Mutations in an antibody Fv against Stefin-2-like

The target was Stefin-2-like from Xenopus laevis, possibly a single domain of the protein. All structures and binding effects described here were computed, and none was measured.

Target sequence: MESSLLLGGFSEVQPAANEAEVLEICDKIRPEVEAKIGENFAEFQAIEYRMQVVAGMIYLIKVYTGNGEYLHIEVLSNLEGGGLELLKYERGKSRDDLLRP

Starting Fv: VH: EVQLQESGPSLVKPSQTLSLTCSVTGDSVTNHYWSWIRKFPGNKLEYMGYISNRGDTYYHPSLKSRISITRDTSKNQYYLQLNSVTTEDTATYYCASASKHVWGAGTTVTVSS VL: DIVLTQSPATLSVTPGDSVSLSCRASQSISLLLHWYQQKSHESPRLLIKYADQLMSGIPSRFSGSGSGTDFTLSINSVETEDFGMYFCQQKFQLPSTFGGGTKLEIK

Co-folded model of the target and the binder:
Amino acid sequence: MESSLLLGGFSEVQPAANEAEVLEICDKIRPEVEAKIGENFAEFQAIEYRMQVVAGMIYLIKVYTGNGEYLHIEVLSNLEGGGLELLKYERGKSRDDLLRP
Amino acid sequence: EVQLQESGPSLVKPSQTLSLTCSVTGDSVTNHYWSWIRKFPGNKLEYMGYISNRGDTYYHPSLKSRISITRDTSKNQYYLQLNSVTTEDTATYYCASASKHVWGAGTTVTVSS
Amino acid sequence: DIVLTQSPATLSVTPGDSVSLSCRASQSISLLLHWYQQKSHESPRLLIKYADQLMSGIPSRFSGSGSGTDFTLSINSVETEDFGMYFCQQKFQLPSTFGGGTKLEIK
């Protein structure tokens, strides 16, 4: 996919409902996101994602947090045991804001 | 390490309800998405559906009218119910964790008079 | 539903041979294809996820390639423990679907 190479090798956007692994990653990383932001969200629902192959997988996920508000989070999932690391986050996003590396 | 084991009857009569249990060890049933998959005679695999770590479900559209996936967090188990079975539901049934890529050993269910 | 067509249906080889198994999707599924191995009387084991990501503990003689509609599982120098069924699965669209399988058997 030529567009993913221009964007640092990330895939096209995919709906999150199709990938239980991504839904589960989102649920597992939630406490770290809430701790770093300093808020507990009423909702935390993965909406769509992009992925990049590295030594493991990087997921860029759009998360609905309720009240029309969205986050973009970047999560590293390593191959050996499924450890997760929150790499970065952006808050204040809308439904239509593009997932950008 | 997560381990899964299916249990239930090996023989069910047509028009009855097939009920299977998946017993989970090594992790909590509330920590993962849990699936049911079946393999028909002739090696065709069909993804039946899942129950999420929050208890939400997805069902294959062809099964939606007769399938139910539930869980019991106190027993660390999740369940498959398939109503109104026919001989076409004869298969080996597997429970599986989506993110851990671990499958149970499978249990063969025959639907026959 | 997305149809996955695996070929050949049966592949008869001698240990030491190198082989390729094909999975073709009825529409583009990007990289969202997984490969499973199932030996007789065993549960399926995930070999490769996302077309080419080898799972931990799987021998390096296994590899995957492809994107879009055409995917390949390669085994370099087949060993006796490799005989069995191989299935591909797509995770691009619900419901998730599987290929019909390729049987790898001893010649």
């Amino acid at each position: 996919m030529e567009s993913s190479l221009l964007l640092g090798g990330f895939s096209e956007v995919q709906p999150a409902a199709n990938e239980a692994e991504v839904l589960e990653i989102c649920d597992k990383i939630r406490p770290e996101v809430e701790a770093k932001i300093g808020e507990n969200f009423a909702e935390f629902q993965a909406i769509e994602y992009r992925m990049q192959v590295v030594a493991g997988m990087i997921y860029l996920i759009k998360v609905y947090t309720g009240n029309g508000e969205y986050l973009h989070i970047e999560v590293l999932s390593n191959l050996e045991g499924g450890g997760l690391e929150l790499l970065k986050y952006e808050r204040g996003k809308s439904r239509d804001d593009l997932l950008r590396p | 390490e997560v381990q899964l084991q299916e249990s239930g009857p090996s023989l069910v009569k047509p028009s009855q309800t097939l009920s299977l249990t998946c017993s989970v060890t090594g992790d909590s049933v509330t920590n993962h998405y849990w699936s049911w998959i079946r393999k028909f005679p002739g090696n065709k695999l069909e993804y039946m559906g899942y129950i999420s770590n929050r208890g939400d479900t997805y069902y294959h559209p062809s099964l939606k009218s007769r399938i139910s996936i539930t869980r019991d967090t106190s027993k660390n188990q999740y369940y498959l119910q398939l109503n109104s079975v026919t001989t076409e539901d004869t298969a080996t049934y597997y429970c599986a964790s989506a993110s851990k890529h671990v499958w149970g050993a499978g249990t063969t269910v025959t639907v026959s008079s | 539903d997305i149809v996955l067509t695996q070929s050949p249906a049966t592949l008869s080889v001698t240990p030491g041979d190198s082989v390729s198994l094909s999975c073709r999707a009825s529409q583009s599924i990007s990289l969202l294809l997984h490969w499973y191995q199932q030996k007789s009387h065993e549960s399926p084991r995930l070999l490769i996820k996302y077309a080419d990501q080898l799972m931990s503990g799987i021998p390096s003689r296994f590899s995957g390639s492809g994107s879009g509609t055409d995917f390949t599982l390669s085994i370099n120098s087949v060993e006796t423990e490799d005989f069995g069924m191989y299935f591909c699965q797509q995770k691009f669209q619900l419901p998730s679907t599987f290929g019909g399988g390729t049987k790898l058997e001893i010649k």

Binder residues carry the prefix H: (heavy chain) or L: (light chain), target residues have none, and numbering is sequential along each chain. Each mutant was compared with the template, the best design up to that point.

The starting heavy chain lay along a target helix. H:Tyr33 rested on Ala20, Leu23 and Glu24, H:His32 and H:Ser99 hydrogen-bonded to Glu24, and H:Arg54 formed a salt bridge with Asp27. The light chain covered the neighboring strands, with L:Leu32, L:Tyr50 and L:Gln53 spread over Met51, Val53 and Met57. L:Lys49 paired with Glu21 and L:Lys91 with Glu19, while L:Phe92 and L:Leu94 sat against Gln14 and Asn18.

1. H:Y50I/L:L94S was strongly disfavored by the calculation. In the template, H:Tyr50 of CDR-H2 grazed Ala17 and Leu23, and L:Leu94 of CDR-L3 lay against Asn18. Shrinking both may have removed support near the start of the helix, but the mutant could not be placed reliably, so its contacts are unknown.

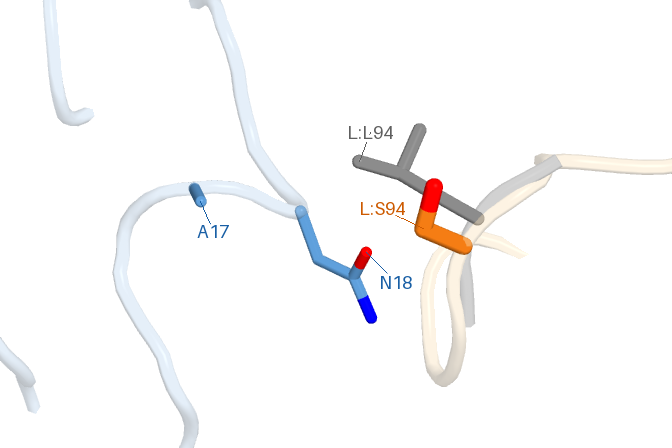
L:L94S near Ala17 and Asn18, overlaid on the template's pose, with the old side chain gray, the new one orange and target residues blue. In every panel, a dashed line is a polar contact in that particular model; the text follows the consensus of the predictions, so the two can differ.

2. H:N53R/L:L31I/L:F92M was far less likely to bind, by the model. H:Asn53 had hydrogen-bonded to Asp27 and L:Phe92 had covered Gln14, while L:Leu31 had no consistent partner. No dependable binding pose emerged to show which replacement was harmful.

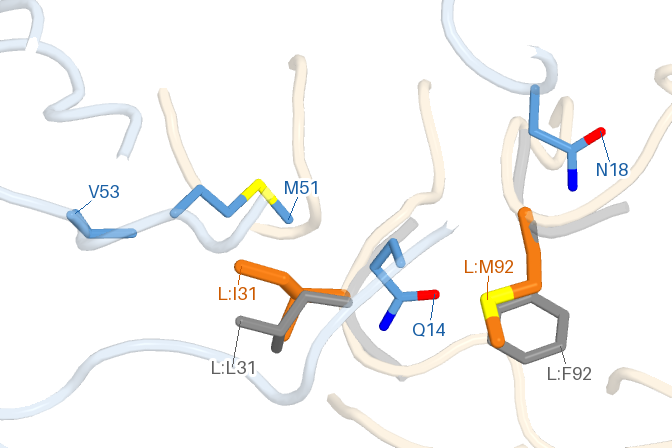
L:F92M and L:L31I overlaid on the template's pose, with Gln14, Asn18, Met51 and Val53.

3. With L:Q53L, predicted affinity was higher. The glutamine in CDR-L2 had lain against Val53 alone, whereas leucine also reached Gly56, Met57 and Leu79. These form a largely nonpolar patch, which probably suited a hydrocarbon side chain better than an amide that needs hydrogen-bond partners. Across the interface, H:Tyr33 replaced H:Asn53 in hydrogen-bonding to Asp27. This mutant became the template.

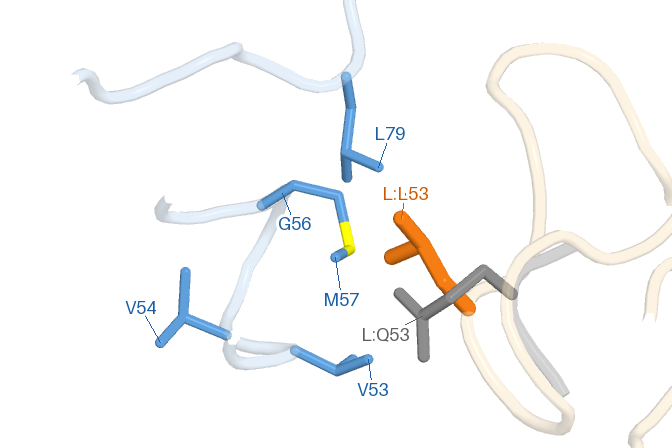
L:Q53L among Val53, Gly56, Met57 and Leu79.

4. L:D52L/L:Q93L raised computed binding and was carried forward. L:Asp52 had only skimmed Val53, and leucine settled against it, extending the nonpolar contact of CDR-L2. Position L:93 remained marginal to Asn18, and L:Tyr50 switched its hydrogen bond from Tyr59 to Glu19. Replacing a charge beside a valine is the likelier source of the gain, though the two mutations were not separated.

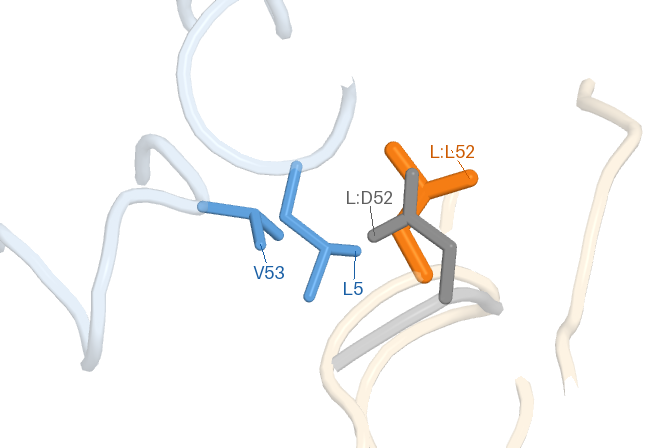
L:D52L with Leu5 and Val53.

5. L:L32F left predicted affinity about the same. The larger ring in CDR-L1 kept the leucine's contacts with Gln14 and Met51 and added Ser11 and Tyr49. However, L:Tyr50 lost its hydrogen bond to Glu19, which may have offset the extra coverage. The template kept leucine.

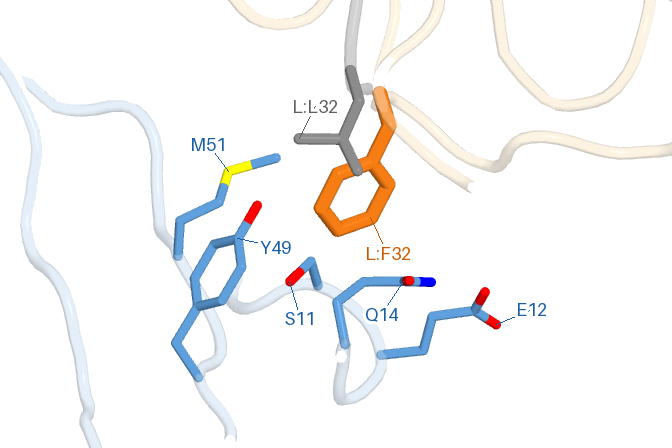
L:L32F with Ser11, Gln14, Tyr49 and Met51.

6. Computed binding went down with H:N53R/L:L31I/L:F92R. H:Arg53 bonded to the backbone of Asp27 and lay against Lys28, L:Ile31 reached Met51, and L:Arg92 added a hydrogen bond to Gln14. Against this, the H:Lys100 bond to the Gly81 backbone, the L:Tyr50 bond to Glu19 and the L:Leu52 contact with Val53 were lost. The long arginines may have unsettled the fit, but no single cause was isolated.

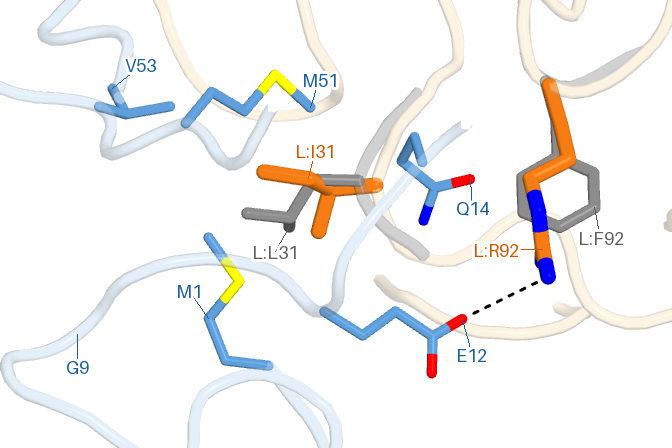
L:F92R and L:L31I with Glu12, Gln14, Met51 and Val53.

7. The calculation disfavored H:Y50F/H:R54Y/H:S99W. H:Phe50 stayed on Ala20, but H:Tyr54 could only rest against Asp27, where arginine had made a salt bridge. In CDR-H3, H:Trp99 spread over Glu24, Ile25, Lys28, Gly82 and Leu84, yet the serine's hydrogen bond to Glu24 disappeared, as did that of H:His32. The added bulk apparently could not repay the lost polar pairing with the acidic helix.

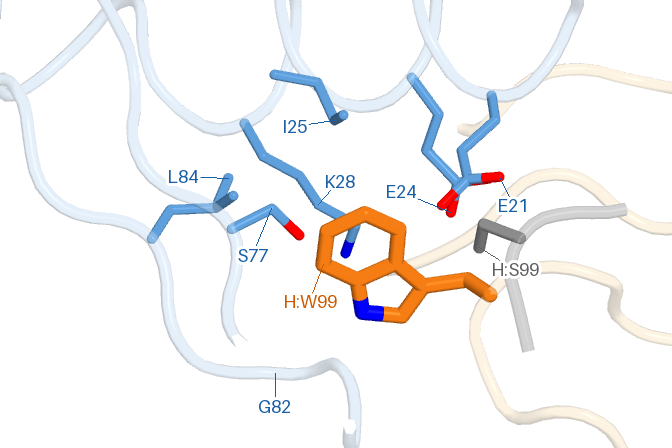
H:S99W with Glu24, Ile25, Lys28, Gly82 and Leu84.

8. L:L94Y alone made predicted affinity much lower. Tyrosine lay against Asn18 just as leucine had, and H:Lys100 lost its bond to the Gly81 backbone while other heavy-chain contacts were gained. These shifts do not explain so large a drop. One possibility is that this site accommodates a compact, branched side chain better than a rigid ring.

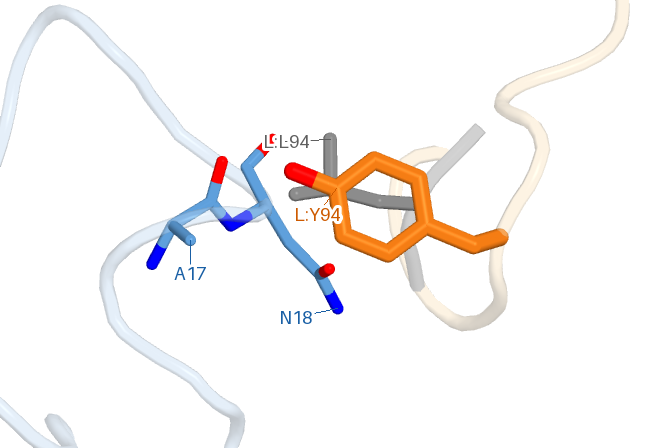
L:L94Y with Ala17 and Asn18, the template overlaid on the mutant's pose.

9. By the model, H:Y50H/L:L94D was much less likely to bind. Histidine drew back from Ala20 and aspartate from Asn18, and the bonds from H:Asn31 to Lys28 and from H:Lys100 to Gly81 vanished. Both replacements were more polar and filled less of the contact, and a carboxylate was probably unwelcome near so acidic a helix.

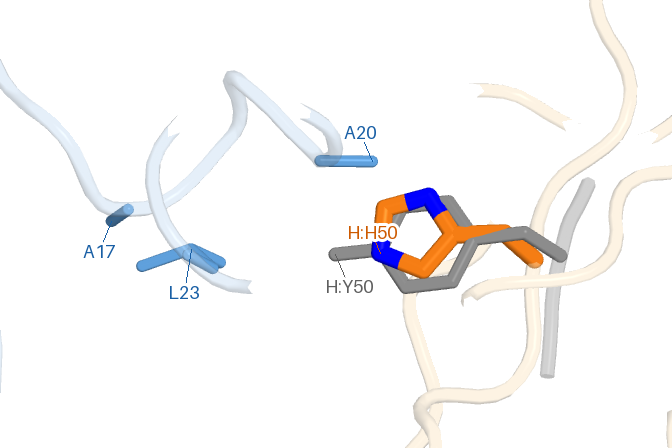
H:Y50H with Ala17, Ala20 and Leu23.

10. H:Y50W/L:S30D/L:L31I was favored by the calculation and became the template. The broad ring of H:Trp50 covered Leu23 as well as Ala20, the nonpolar part of the helix face. In CDR-L1, L:Asp30 turned a glancing contact into packing on Ser11 and a hydrogen bond to the Glu12 backbone, and L:Ile31 reached Met51. H:Asn53 lost its bond to Asp27. Each mutation added contact, so the credit could not be divided.

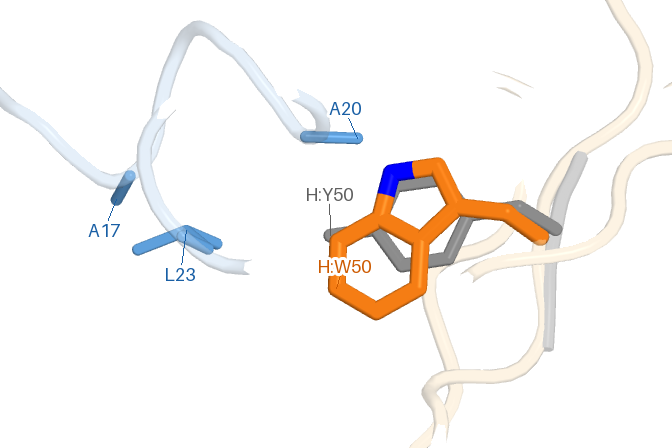
H:Y50W with Ala17, Ala20 and Leu23.

11. Predicted affinity was lower for L:D30A/L:S56N/L:L94F. Alanine gave up the aspartate's hold on Ser11 and Glu12. L:Asn56 gained contact with Glu80 and L:Phe94 stayed on Asn18, but L:Leu52 left Val53. Either the lost CDR-L1 contact or another ring at L:94 could have been responsible.

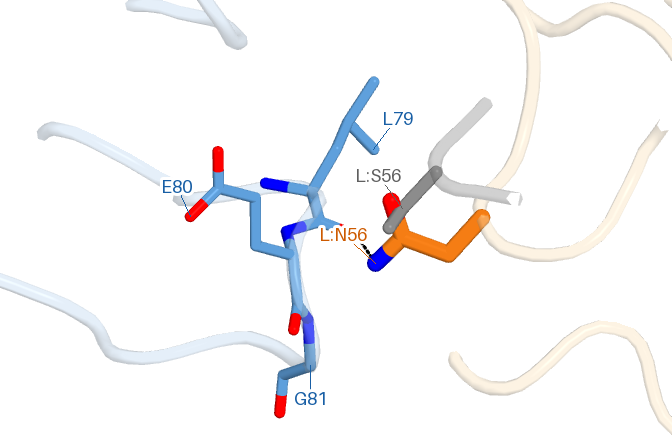
L:S56N with Leu79, Glu80 and Gly81.

12. L:K49E/L:L52Y/L:L53R sent computed binding sharply down. Reversing the charge at framework position L:49 turned the salt bridge with Glu21 into an encounter between like charges. L:Tyr52 made no lasting contact, and L:Arg53 kept Gly56 and Met57 but left Val53 and Leu79. Repulsion and poorer coverage of the nonpolar patch plausibly acted together.

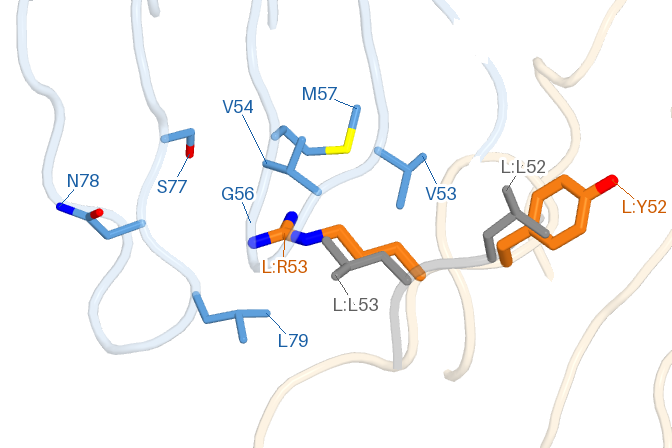
L:L53R and L:L52Y with Val53, Gly56, Met57 and Leu79.

13. L:L53A/L:K91L was heavily disfavored in the calculation. Alanine still met Val53 and Leu79 but fell short of Gly56 and Met57, and L:Leu52 came off Val53. L:Leu91 lay against Glu19 without the lysine's salt bridge. Covering that carboxylate with a side chain unable to bond to it was probably costly, although the two changes were tested only together.

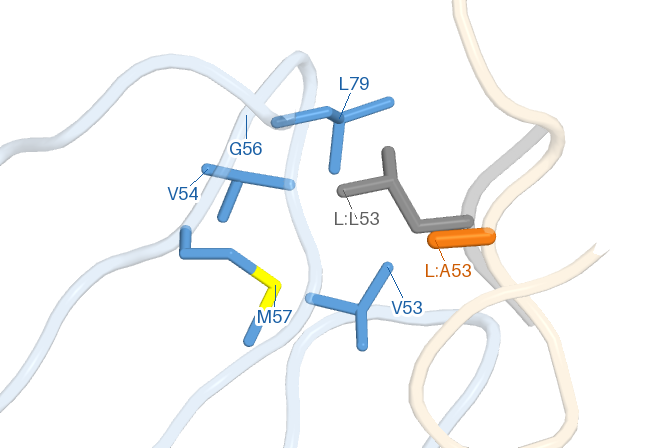
L:L53A with Val53, Gly56, Met57 and Leu79.

14. For H:H32D/L:Y50F, predicted affinity was far lower. H:Asp32 in CDR-H1 put a negative charge beside Glu24, where histidine had made a hydrogen bond, and the backbone bond from H:Tyr33 to Glu24 also broke. L:Phe50 still covered Met51 and Met57 but lacked the hydroxyl that had bonded to Glu19. Each glutamate thus lost a partner, and the repulsion likely added to the damage.

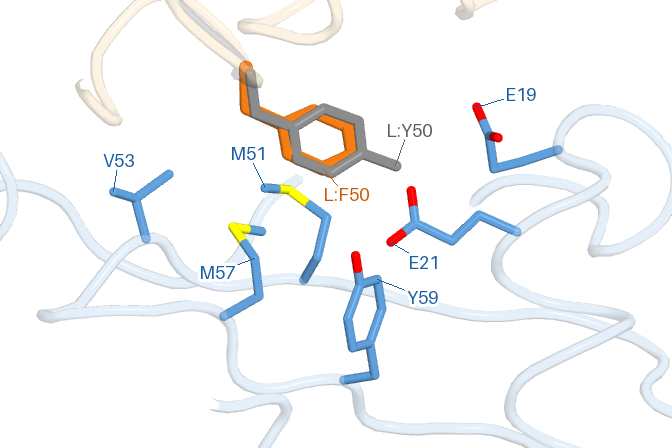
L:Y50F with Glu19, Met51, Met57 and Tyr59.

15. H:Y33H/H:R54K was less likely to bind, by the model. H:His33 stayed on Ala20 and Leu23 and added a hydrogen bond to Glu24, but H:Trp50 came away from the helix and H:His101 lost its bond to Glu21. H:Lys54 kept the positive charge yet hardly reached Asp27, suggesting that the salt bridge relied on arginine's length and broad guanidinium group.

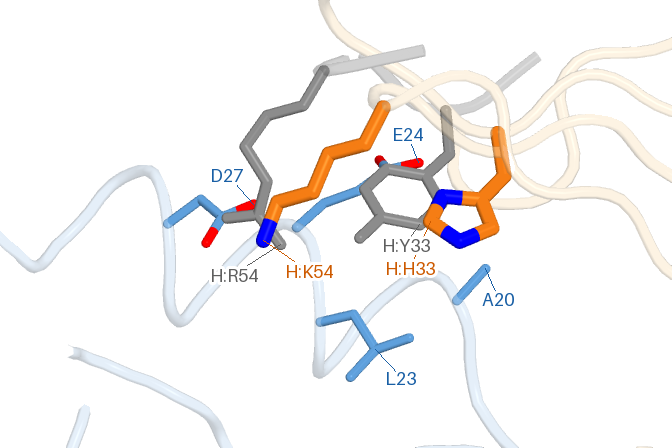
H:Y33H and H:R54K with Ala20, Leu23, Glu24 and Asp27.

16. Computed binding was essentially unchanged by L:L53S/L:L54T/L:F92Y, and the template was retained. L:Ser53 only brushed the patch that leucine had covered, L:Thr54 remained peripheral to Leu79, and L:Tyr92 reproduced the contacts with Gln14 and Asn18. L:Lys49 now lay against Met57, perhaps compensating, but the contacts leave the tolerance unexplained. It suggests that shrinking L:53 may not have been the main problem in mutant 13.

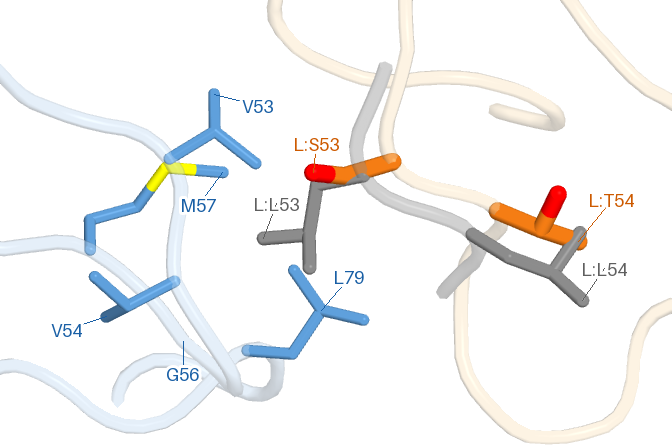
L:L53S and L:L54T with Val53, Met57 and Leu79.

17. L:K91H was neither favored nor disfavored by the calculation, and lysine was kept. Histidine stayed against Glu19 and replaced the salt bridge with a hydrogen bond. Set beside the leucine of mutant 13, this suggests that Glu19 needs a polar partner more than a full positive charge.

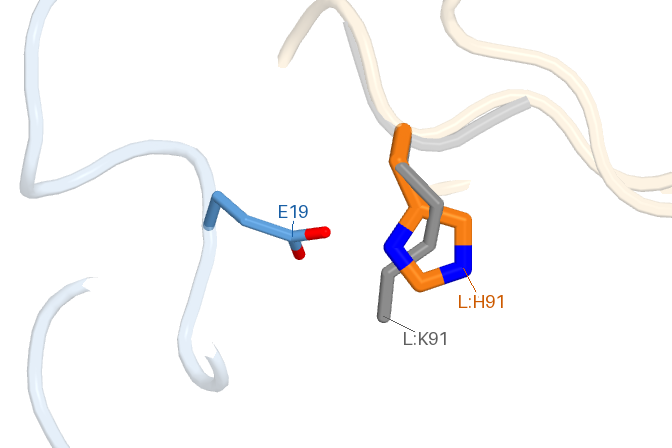
L:K91H with Glu19.

The best design was mutant 10, which carried H:Y50W and L:S30D/L:L31I/L:D52L/L:Q53L/L:Q93L. Its predicted affinity was far higher than that of the starting Fv, and its interface was modelled with confidence.

Best design: VH: EVQLQESGPSLVKPSQTLSLTCSVTGDSVTNHYWSWIRKFPGNKLEYMGWISNRGDTYYHPSLKSRISITRDTSKNQYYLQLNSVTTEDTATYYCASASKHVWGAGTTVTVSS VL: DIVLTQSPATLSVTPGDSVSLSCRASQSIDILLHWYQQKSHESPRLLIKYALLLMSGIPSRFSGSGSGTDFTLSINSVETEDFGMYFCQQKFLLPSTFGGGTKLEIK

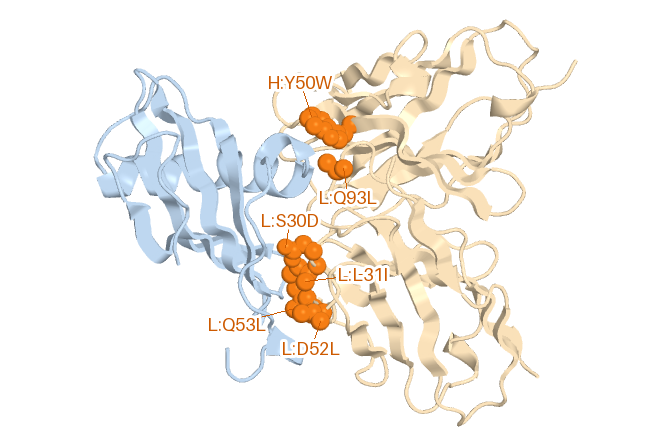
The whole final complex, with the target pale blue, the binder pale orange and side chains that differ from the start as orange spheres.

The predictions favor a binder that gives this target's acidic side chains polar partners: arginine at H:54 for Asp27, histidine at H:32 and serine at H:99 for Glu24, lysine at L:49 for Glu21, and lysine or histidine at L:91, alongside L:Tyr50, for Glu19. They also favor nonpolar cover for the surfaces nearby, with H:Tyr33 and H:Trp50 over Ala20 and Leu23, L:Ile31 and L:Leu32 over Met51, and leucines at L:52 and L:53 on the patch around Val53. L:Asp30 suits the backbone of the Glu12 loop, and L:92 accepts phenylalanine or tyrosine against Gln14. Most of these preferences rest on combined mutants; only the gain from L:Q53L was isolated, and serine was tolerated there in one combination.

The calculations argue against acidic side chains facing Glu21 or Glu24, against trading a carboxylate's partner for bulk, and against replacing L:Leu94, since every mutant that did so had lower predicted affinity.